Reshaping a minibinder against an Enterococcus phage head closure protein

We begin with a helical minibinder of 66 residues, which lays its first helix across the strands and loops of its target, a phage head closure protein from Enterococcus. Every structure here is predicted, and every binding outcome is computed from the modelled interface rather than measured.

Here is the target: MPLIKTSDLRERVSFVEKKTIKDDRGQPKTTEVEVATVWASIKEQMFKDKVATVGTVLEGTISFIIRYKQDFDINTNMKVKWNNETYEIVDYSKGVFGQDFTVISARLV

And here is the starting design: SEDERRYRRLILLLNILYIAADAGDVEGAREILREIESNNVGFHDRFIDAHVDQARRVVAELERQQ

A model of the two together, with the target as the first chain:
């Protein structure tokens, strides 16, 4: 019986967030800072059929599966970079599948 | 609002269940179904209830295929 396994995490994804820093003249500037780059598995949203997803928070989302143990604390203000695209995080569930993984639902920006 | 957060959580959990089902992970799917049932207590949303019923059938089918 197949189980979700760490060896299935074959894609590289980056988590980024906006940070306010000062430019060369001391003025506030919003910039995008990389928080982490991790291994992930990418899964198509199973709810993307017509009625189930249209008008819901999951419309147009995909799932990123990462290890549960990470050196950063995920939050919904972060974005995911994958395949030269940016995804905004809609929600996530930490510690699923025997507390080994986090599943992140994200929508292409 | 609490209703919007509960709705969002239930949709996420349903998606995670289908990921487990696609992988053939019966135990993973059972785990997530339990979380769905717990989060759905007292919620009373027709769309969610229909999908919880479907999720139950998905897990039952996976169990028959073990």
């Amino acid at each position: 019986m197949p189980l979700i396994k760490t060896s299935d995490l074959r894609e590289r994804v980056s988590f980024v967030e906006k940070k306010t820093i000062k430019d060369d003249r001391g003025q506030p500037k919003t910039t995008e800072v990389e928080v982490a780059t991790v291994w992930a598995s990418i899964k198509e949203q199973m709810f993307k059929d017509k009625v189930a997803t249209v008008g819901t928070v999951l419309e147009g989302t995909i799932s990123f599966i990462i290890r549960y143990k990470q050196d950063f604390d995920i939050n919904t203000n972060m974005k995911v970079k994958w395949n030269n695209e940016t995804y905004e995080i809609v929600d996530y569930s930490k510690g699923v599948f025997g507390q080994d993984f986090t599943v992140i639902s994200a929508r292409l920006v | 609002s609490e209703d919007e957060r509960r709705y969002r959580r239930l949709i996420l959990l349903l998606n995670i269940l289908y990921i487990a089902a696609d992988a053939g992970d019966v135990e993973g799917a059972r785990e997530i179904l339990r979380e769905i049932e717990s989060n759905n207590v007292g919620f009373h949303d027709r769309f969610i209830d229909a999908h919880v019923d479907q999720a139950r059938r998905v897990v039952a089918e996976l169990e028959r295929q073990q």

Near one end of that helix, binder Arg9 forms a salt bridge with target Asp91. Further along, binder Ile16 meets target Phe97 and Val103, while binder Tyr18 rests on target Met46 and Phe47. The third helix also reaches target Phe47, through binder His51. The binder has a Phe47 of its own, so keep the two apart. Each round makes substitutions in the best binder so far, which we call the baseline.

We start with V26S, in the second helix. In this variant, predicted recognition of the target is about equal to the baseline's. Val26 touches target Met1, whereas the smaller, polar serine finds no lasting partner. That contact with the tip of the target chain seems to be worth little. We keep the starting design.

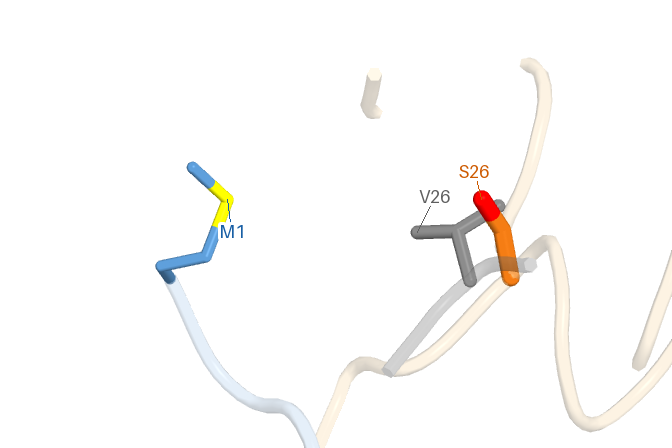
V26S beside target Met1, with the old side chain in gray, the new one in orange and the target in blue. These views use one predicted model apiece and draw its polar contacts as dashes; the text follows the consensus of the predictions, so the two can differ.

Next door is E27I. Modelled binding after this substitution is on par with the baseline. Neither glutamate nor isoleucine holds a steady contact with the target, so the added hydrophobic surface presumably has nothing to bury against. Glu27 stays.

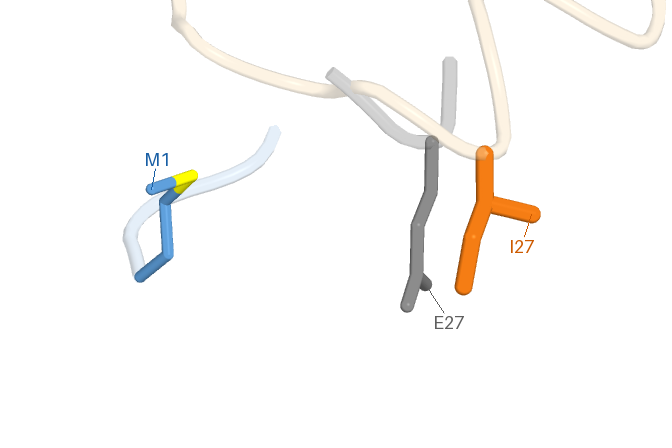
E27I, shown with target Met1.

Now take R9I in the first helix together with F47Y in the third. The computed verdict is unfavorable. In the baseline, Arg9 pairs with target Asp91 and hydrogen bonds to the backbone of target Tyr92, while binder Phe47 lies against target Ala52 and Thr56. The variant cannot be placed reliably on the target. Isoleucine can make neither of arginine's polar interactions, a plausible cause, though the tyrosine may contribute. Neither is kept.

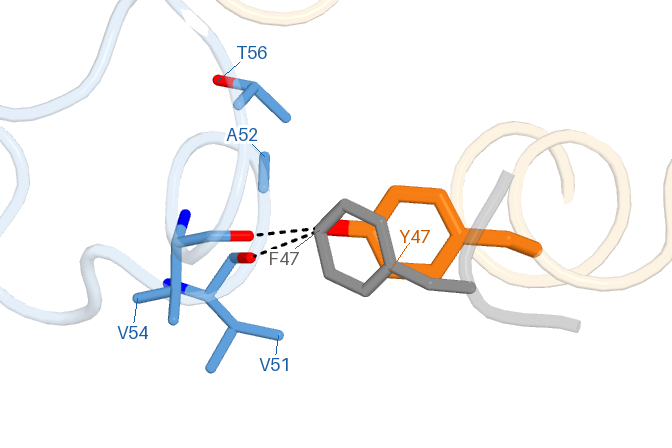
Binder F47Y with target Val51, Ala52, Val54 and Thr56.

For I16Q, midway along the first helix, the predicted effect on binding is unfavorable. Ile16 sits against target Phe97 and Val103, and with glutamine the binder's position becomes uncertain. We can only infer that a longer, flexible side chain ending in an amide suits this hydrophobic patch poorly. The baseline stands.

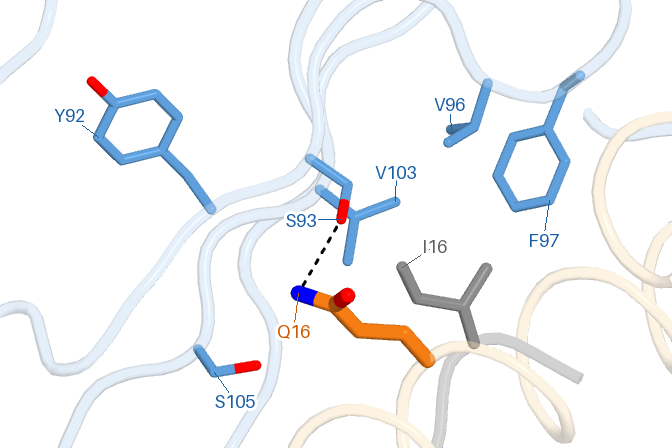
I16Q among target Tyr92, Ser93, Val96, Phe97, Val103 and Ser105.

Introducing R9N and Y18T into the first helix lowers the expected affinity. No dependable arrangement emerges, so we reason from the old contacts. Asparagine lacks the charge and reach that Arg9 offers target Asp91, and threonine lacks the ring that Tyr18 lays on target Met46 and Phe47. Either loss could matter, and we discard both substitutions.

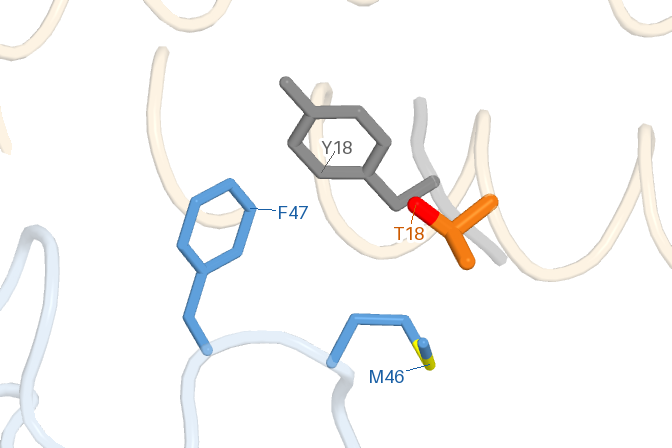
Y18T next to target Met46 and Phe47.

The next round combines L12V in the first helix with R46P in the third. Predicted recognition improves over the baseline. Leu12 lies on target Asp91, Tyr92 and Ser93, while valine contacts Asp91 and Ser105. A shorter side chain may let the helix settle against these strands. Binder position 46 has no stable contact before or after, but proline restricts the backbone and could influence the third helix, so we cannot divide the credit. Both enter the baseline.

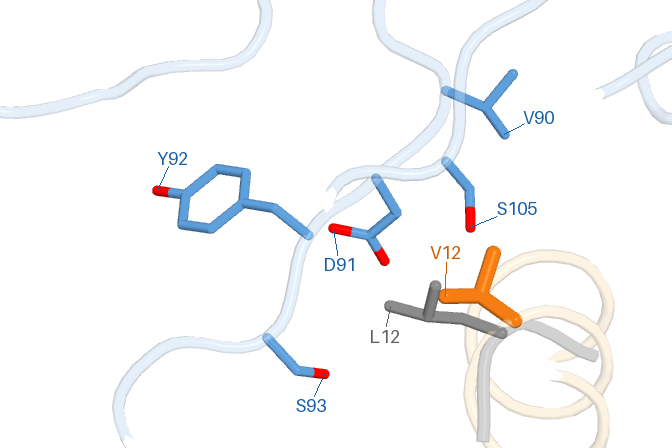
L12V against target Val90, Asp91, Tyr92, Ser93 and Ser105.

Then come I11V and V12I, side by side. Modelled binding is worse than the baseline's. Val11 retains target Phe47 and Leu58 and adds Val57, while Ile12 keeps target Asp91 but loses Ser105. New contacts appear elsewhere, yet binder Arg9 loses its hydrogen bond to the backbone of target Tyr92. Perhaps moving bulk between these neighbors nudges the helix off that strand. We keep Ile11 and Val12.

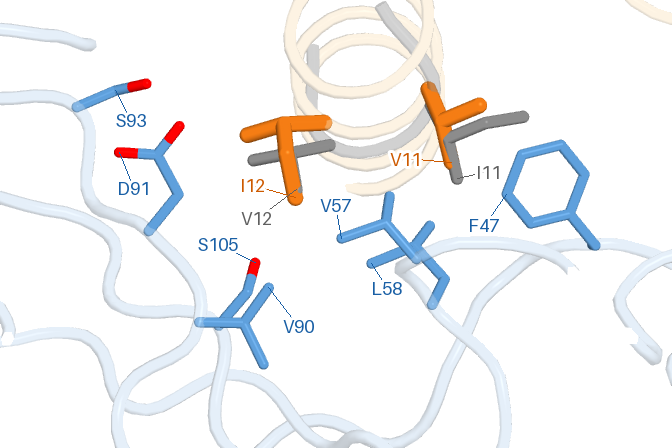
I11V and V12I with target residues including Phe47, Val57, Leu58, Asp91 and Ser105.

Looking at H51E, in the third helix, the predicted verdict is strongly unfavorable. His51 leans on target Phe47, and the glutamate variant yields no trustworthy placement. Histidine offers a flat, usually neutral ring, so a likely problem is putting a carboxylate, which is costly to take out of water, beside an aromatic surface. His51 remains.

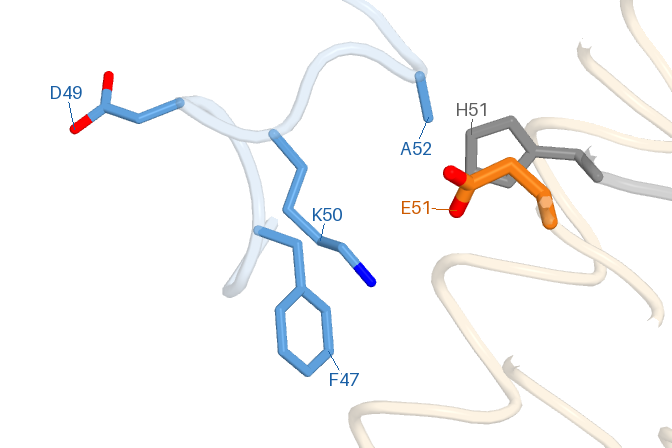
H51E near target Phe47, Asp49, Lys50 and Ala52.

We return to position 16 with I16T, and the computed effect on binding is favorable. Threonine preserves the contacts with target Phe97 and Val103 and adds Val96, while binder Ala23 now reaches target Ile4. Glutamine and threonine are both polar, so polarity alone cannot explain their opposite outcomes. Shape may: threonine branches near the backbone, like isoleucine, but takes less room. Thr16 joins the baseline.

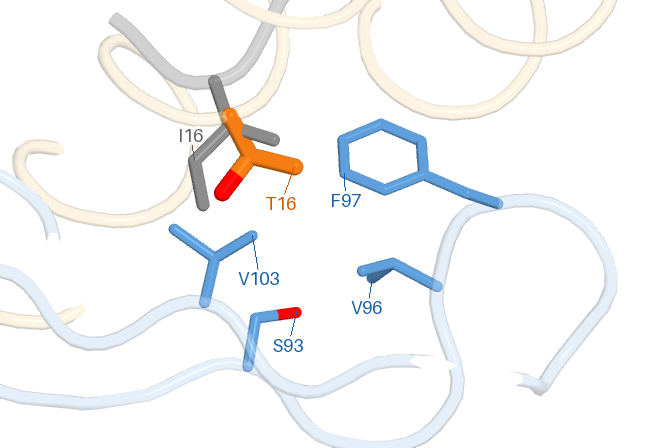
I16T among target Ser93, Val96, Phe97 and Val103.

One helical turn further on, introducing I19V decreases predicted affinity. Ile19 spans target Lys43, Ile65 and Phe97. Valine, a carbon shorter, no longer reaches Lys43, which instead forms a salt bridge with binder Asp22. Apparently that charge pair does not repay the lost packing, and we retain isoleucine.

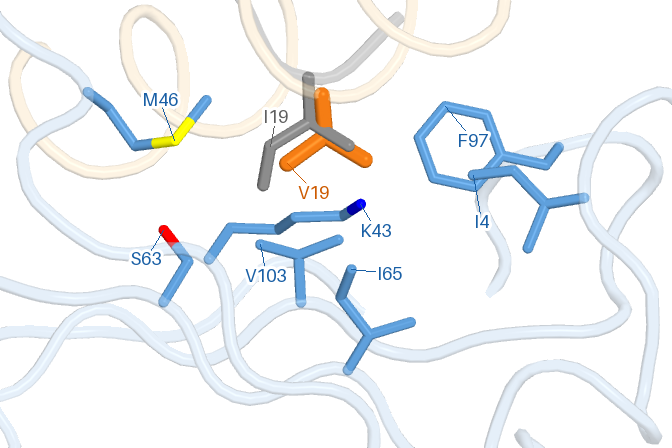
I19V with target residues including Lys43, Ile65 and Phe97.

In the variant pairing A23L, at the end of the first helix, with F47Y, modelled recognition is poorer than in the baseline. Leucine touches target Ile4, as alanine does. Binder residue 47 gives up target Leu58 and only grazes target Phe47, Ala52 and Thr53. Binder Val12 gains target Ser93, but binder Ala20 parts from target Phe97. Extra bulk at either site might shift the binder, and neither substitution is carried forward.

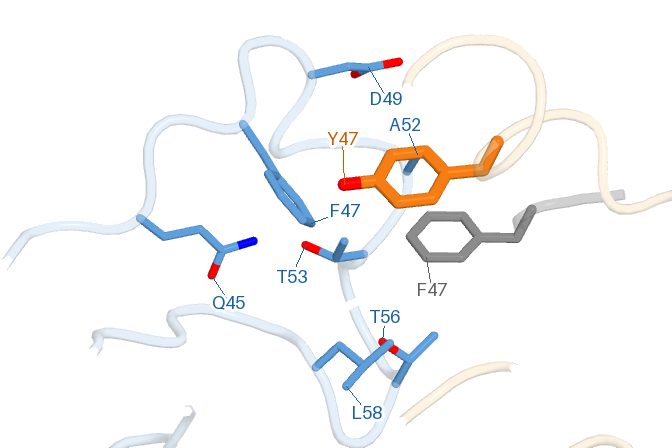
Binder F47Y with target residues including Phe47, Ala52, Thr53 and Leu58.

Now consider Y7M, early in the first helix. Predicted binding is far better than the baseline's. Tyr7 rests on target Val57, which methionine merely brushes, so the local contact does not explain the gain. Elsewhere, binder Leu14 moves from target Phe47 to Leu58, binder Asn15 leaves target Phe47 and hydrogen bonds to target Thr61, and binder Tyr18 picks up target Val51. The binder's own Phe47 releases target Leu58. Replacing a rigid ring with a flexible chain may allow this whole region to seat better. Met7 goes into the baseline.

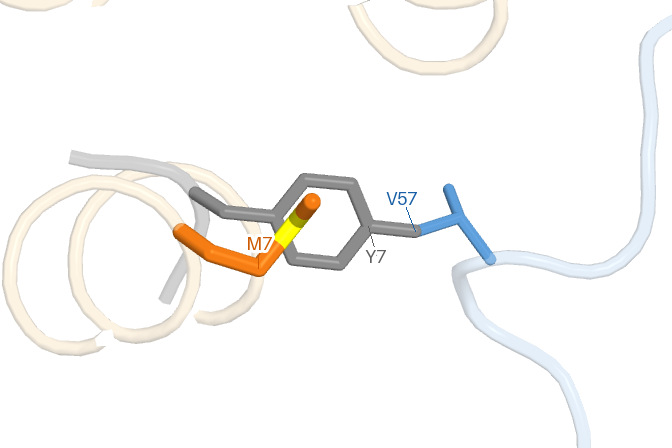
Y7M beside target Val57.

For F47K, in the binder's third helix, the computed verdict is neutral. By now this phenylalanine only skims target Val57. Lysine lies more fully against it, presumably using its hydrocarbon stem, but binder Ala21 loses target Phe47, and binder His51 loses target Val51 and Val54. The changes may roughly cancel, and the baseline is unchanged.

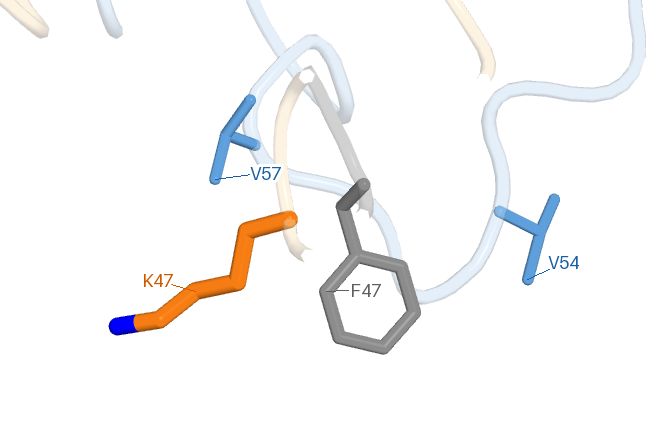
Binder F47K with target Val54 and Val57.

With A23Y, the expected effect on binding is strongly unfavorable. Tyrosine keeps alanine's contact with target Ile4 and adds Lys43. However, binder Leu14 returns from target Leu58 to Phe47, binder Asn15 loses its bond to target Thr61, and binder Tyr18 loses target Val51. A large ring here seems to undo the seating that came with Met7, and the earlier leucine result is consistent with a size limit. Ala23 stays.

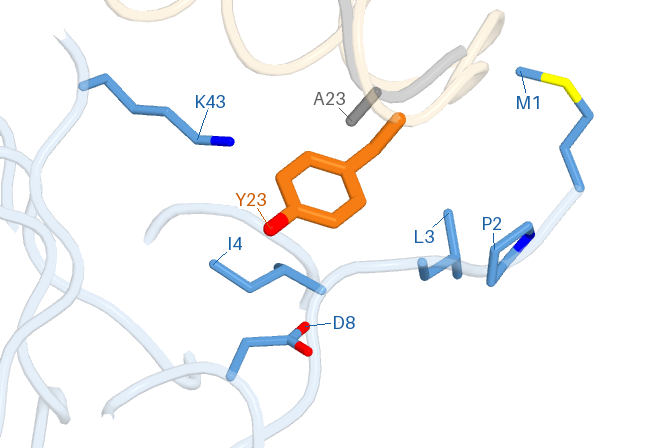
A23Y with target Met1, Pro2, Leu3, Ile4, Asp8 and Lys43.

Introducing R8L and D22F, toward opposite ends of the first helix, sharply decreases predicted affinity. Arg8 lies against target Val90 and hydrogen bonds to its backbone, while Asp22 touches target Met46. The variant's placement is too uncertain to read. Leucine's side chain cannot supply that hydrogen bond, and phenylalanine may crowd the other end, but we cannot separate the effects. Both are dropped.

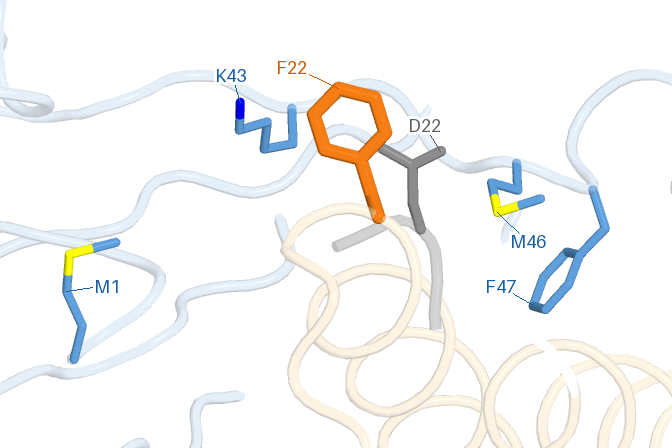
D22F near target Met1, Lys43, Met46 and Phe47.

In the Y18L variant, computed recognition is poorer than in the baseline. Tyr18 spreads over target Met46, Phe47, Val51 and Leu58, whereas leucine retains only Met46. Binder Leu14 and Asn15 fall back onto target Phe47, giving up target Leu58 and Thr61 respectively. Hydrophobicity alone appears insufficient here, and the breadth of the ring probably matters. We keep tyrosine.

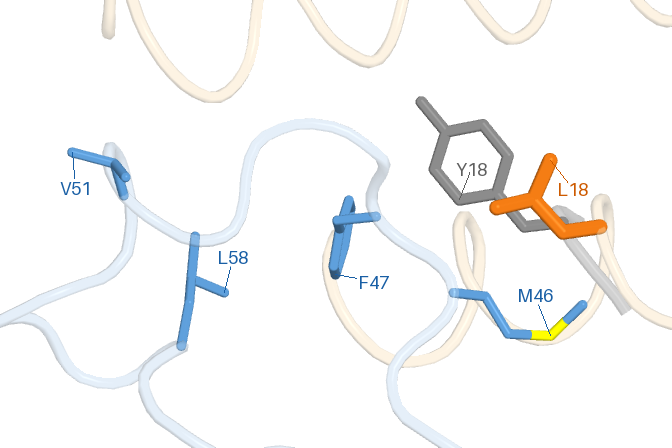
Y18L among target Met46, Phe47, Val51 and Leu58.

The best design overall therefore carries Y7M, L12V, I16T and R46P. It is predicted to bind far better than the starting design, and its interface is modelled with confidence.

Here is its sequence: SEDERRMRRLIVLLNTLYIAADAGDVEGAREILREIESNNVGFHDPFIDAHVDQARRVVAELERQQ

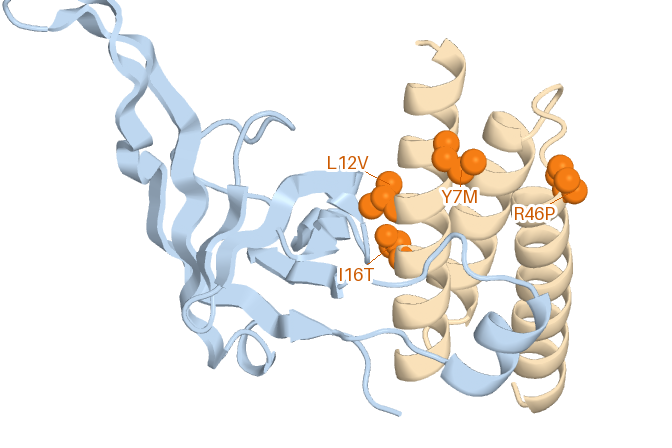
The final complex, with the target in pale blue, the binder in pale orange and the side chains of Y7M, L12V, I16T and R46P as orange spheres.

So what does this target want? The predictions favor a first helix held by polar side chains: Arg8 bonding to the backbone of target Val90, Arg9 engaging target Asp91 and the Tyr92 backbone, and Asn15 bonding to target Thr61 and Ser105. That case rests on contacts and, for the arginines, paired substitutions. Single substitutions support a broad aromatic ring at binder position 18, over target Met46, Phe47, Val51 and Leu58, and the reach of isoleucine at 19. From the third helix, histidine at 51 covers adjoining hydrophobic surface.

Around these anchors, the predictions favor modest side chains on the binder: flexible methionine at 7, compact threonine at 16, alanine at 23, and probably valine at 12, whose benefit is entangled with that of Pro46. Binder positions 26 and 27 appear tolerant, and 47 accepts lysine. The changes to avoid are a negative charge at 51, a long amide at 16, bulk at 23, and trimming 18 or 19. Above all, the predictions favor side chains that let the whole helix settle, even when they make little contact themselves.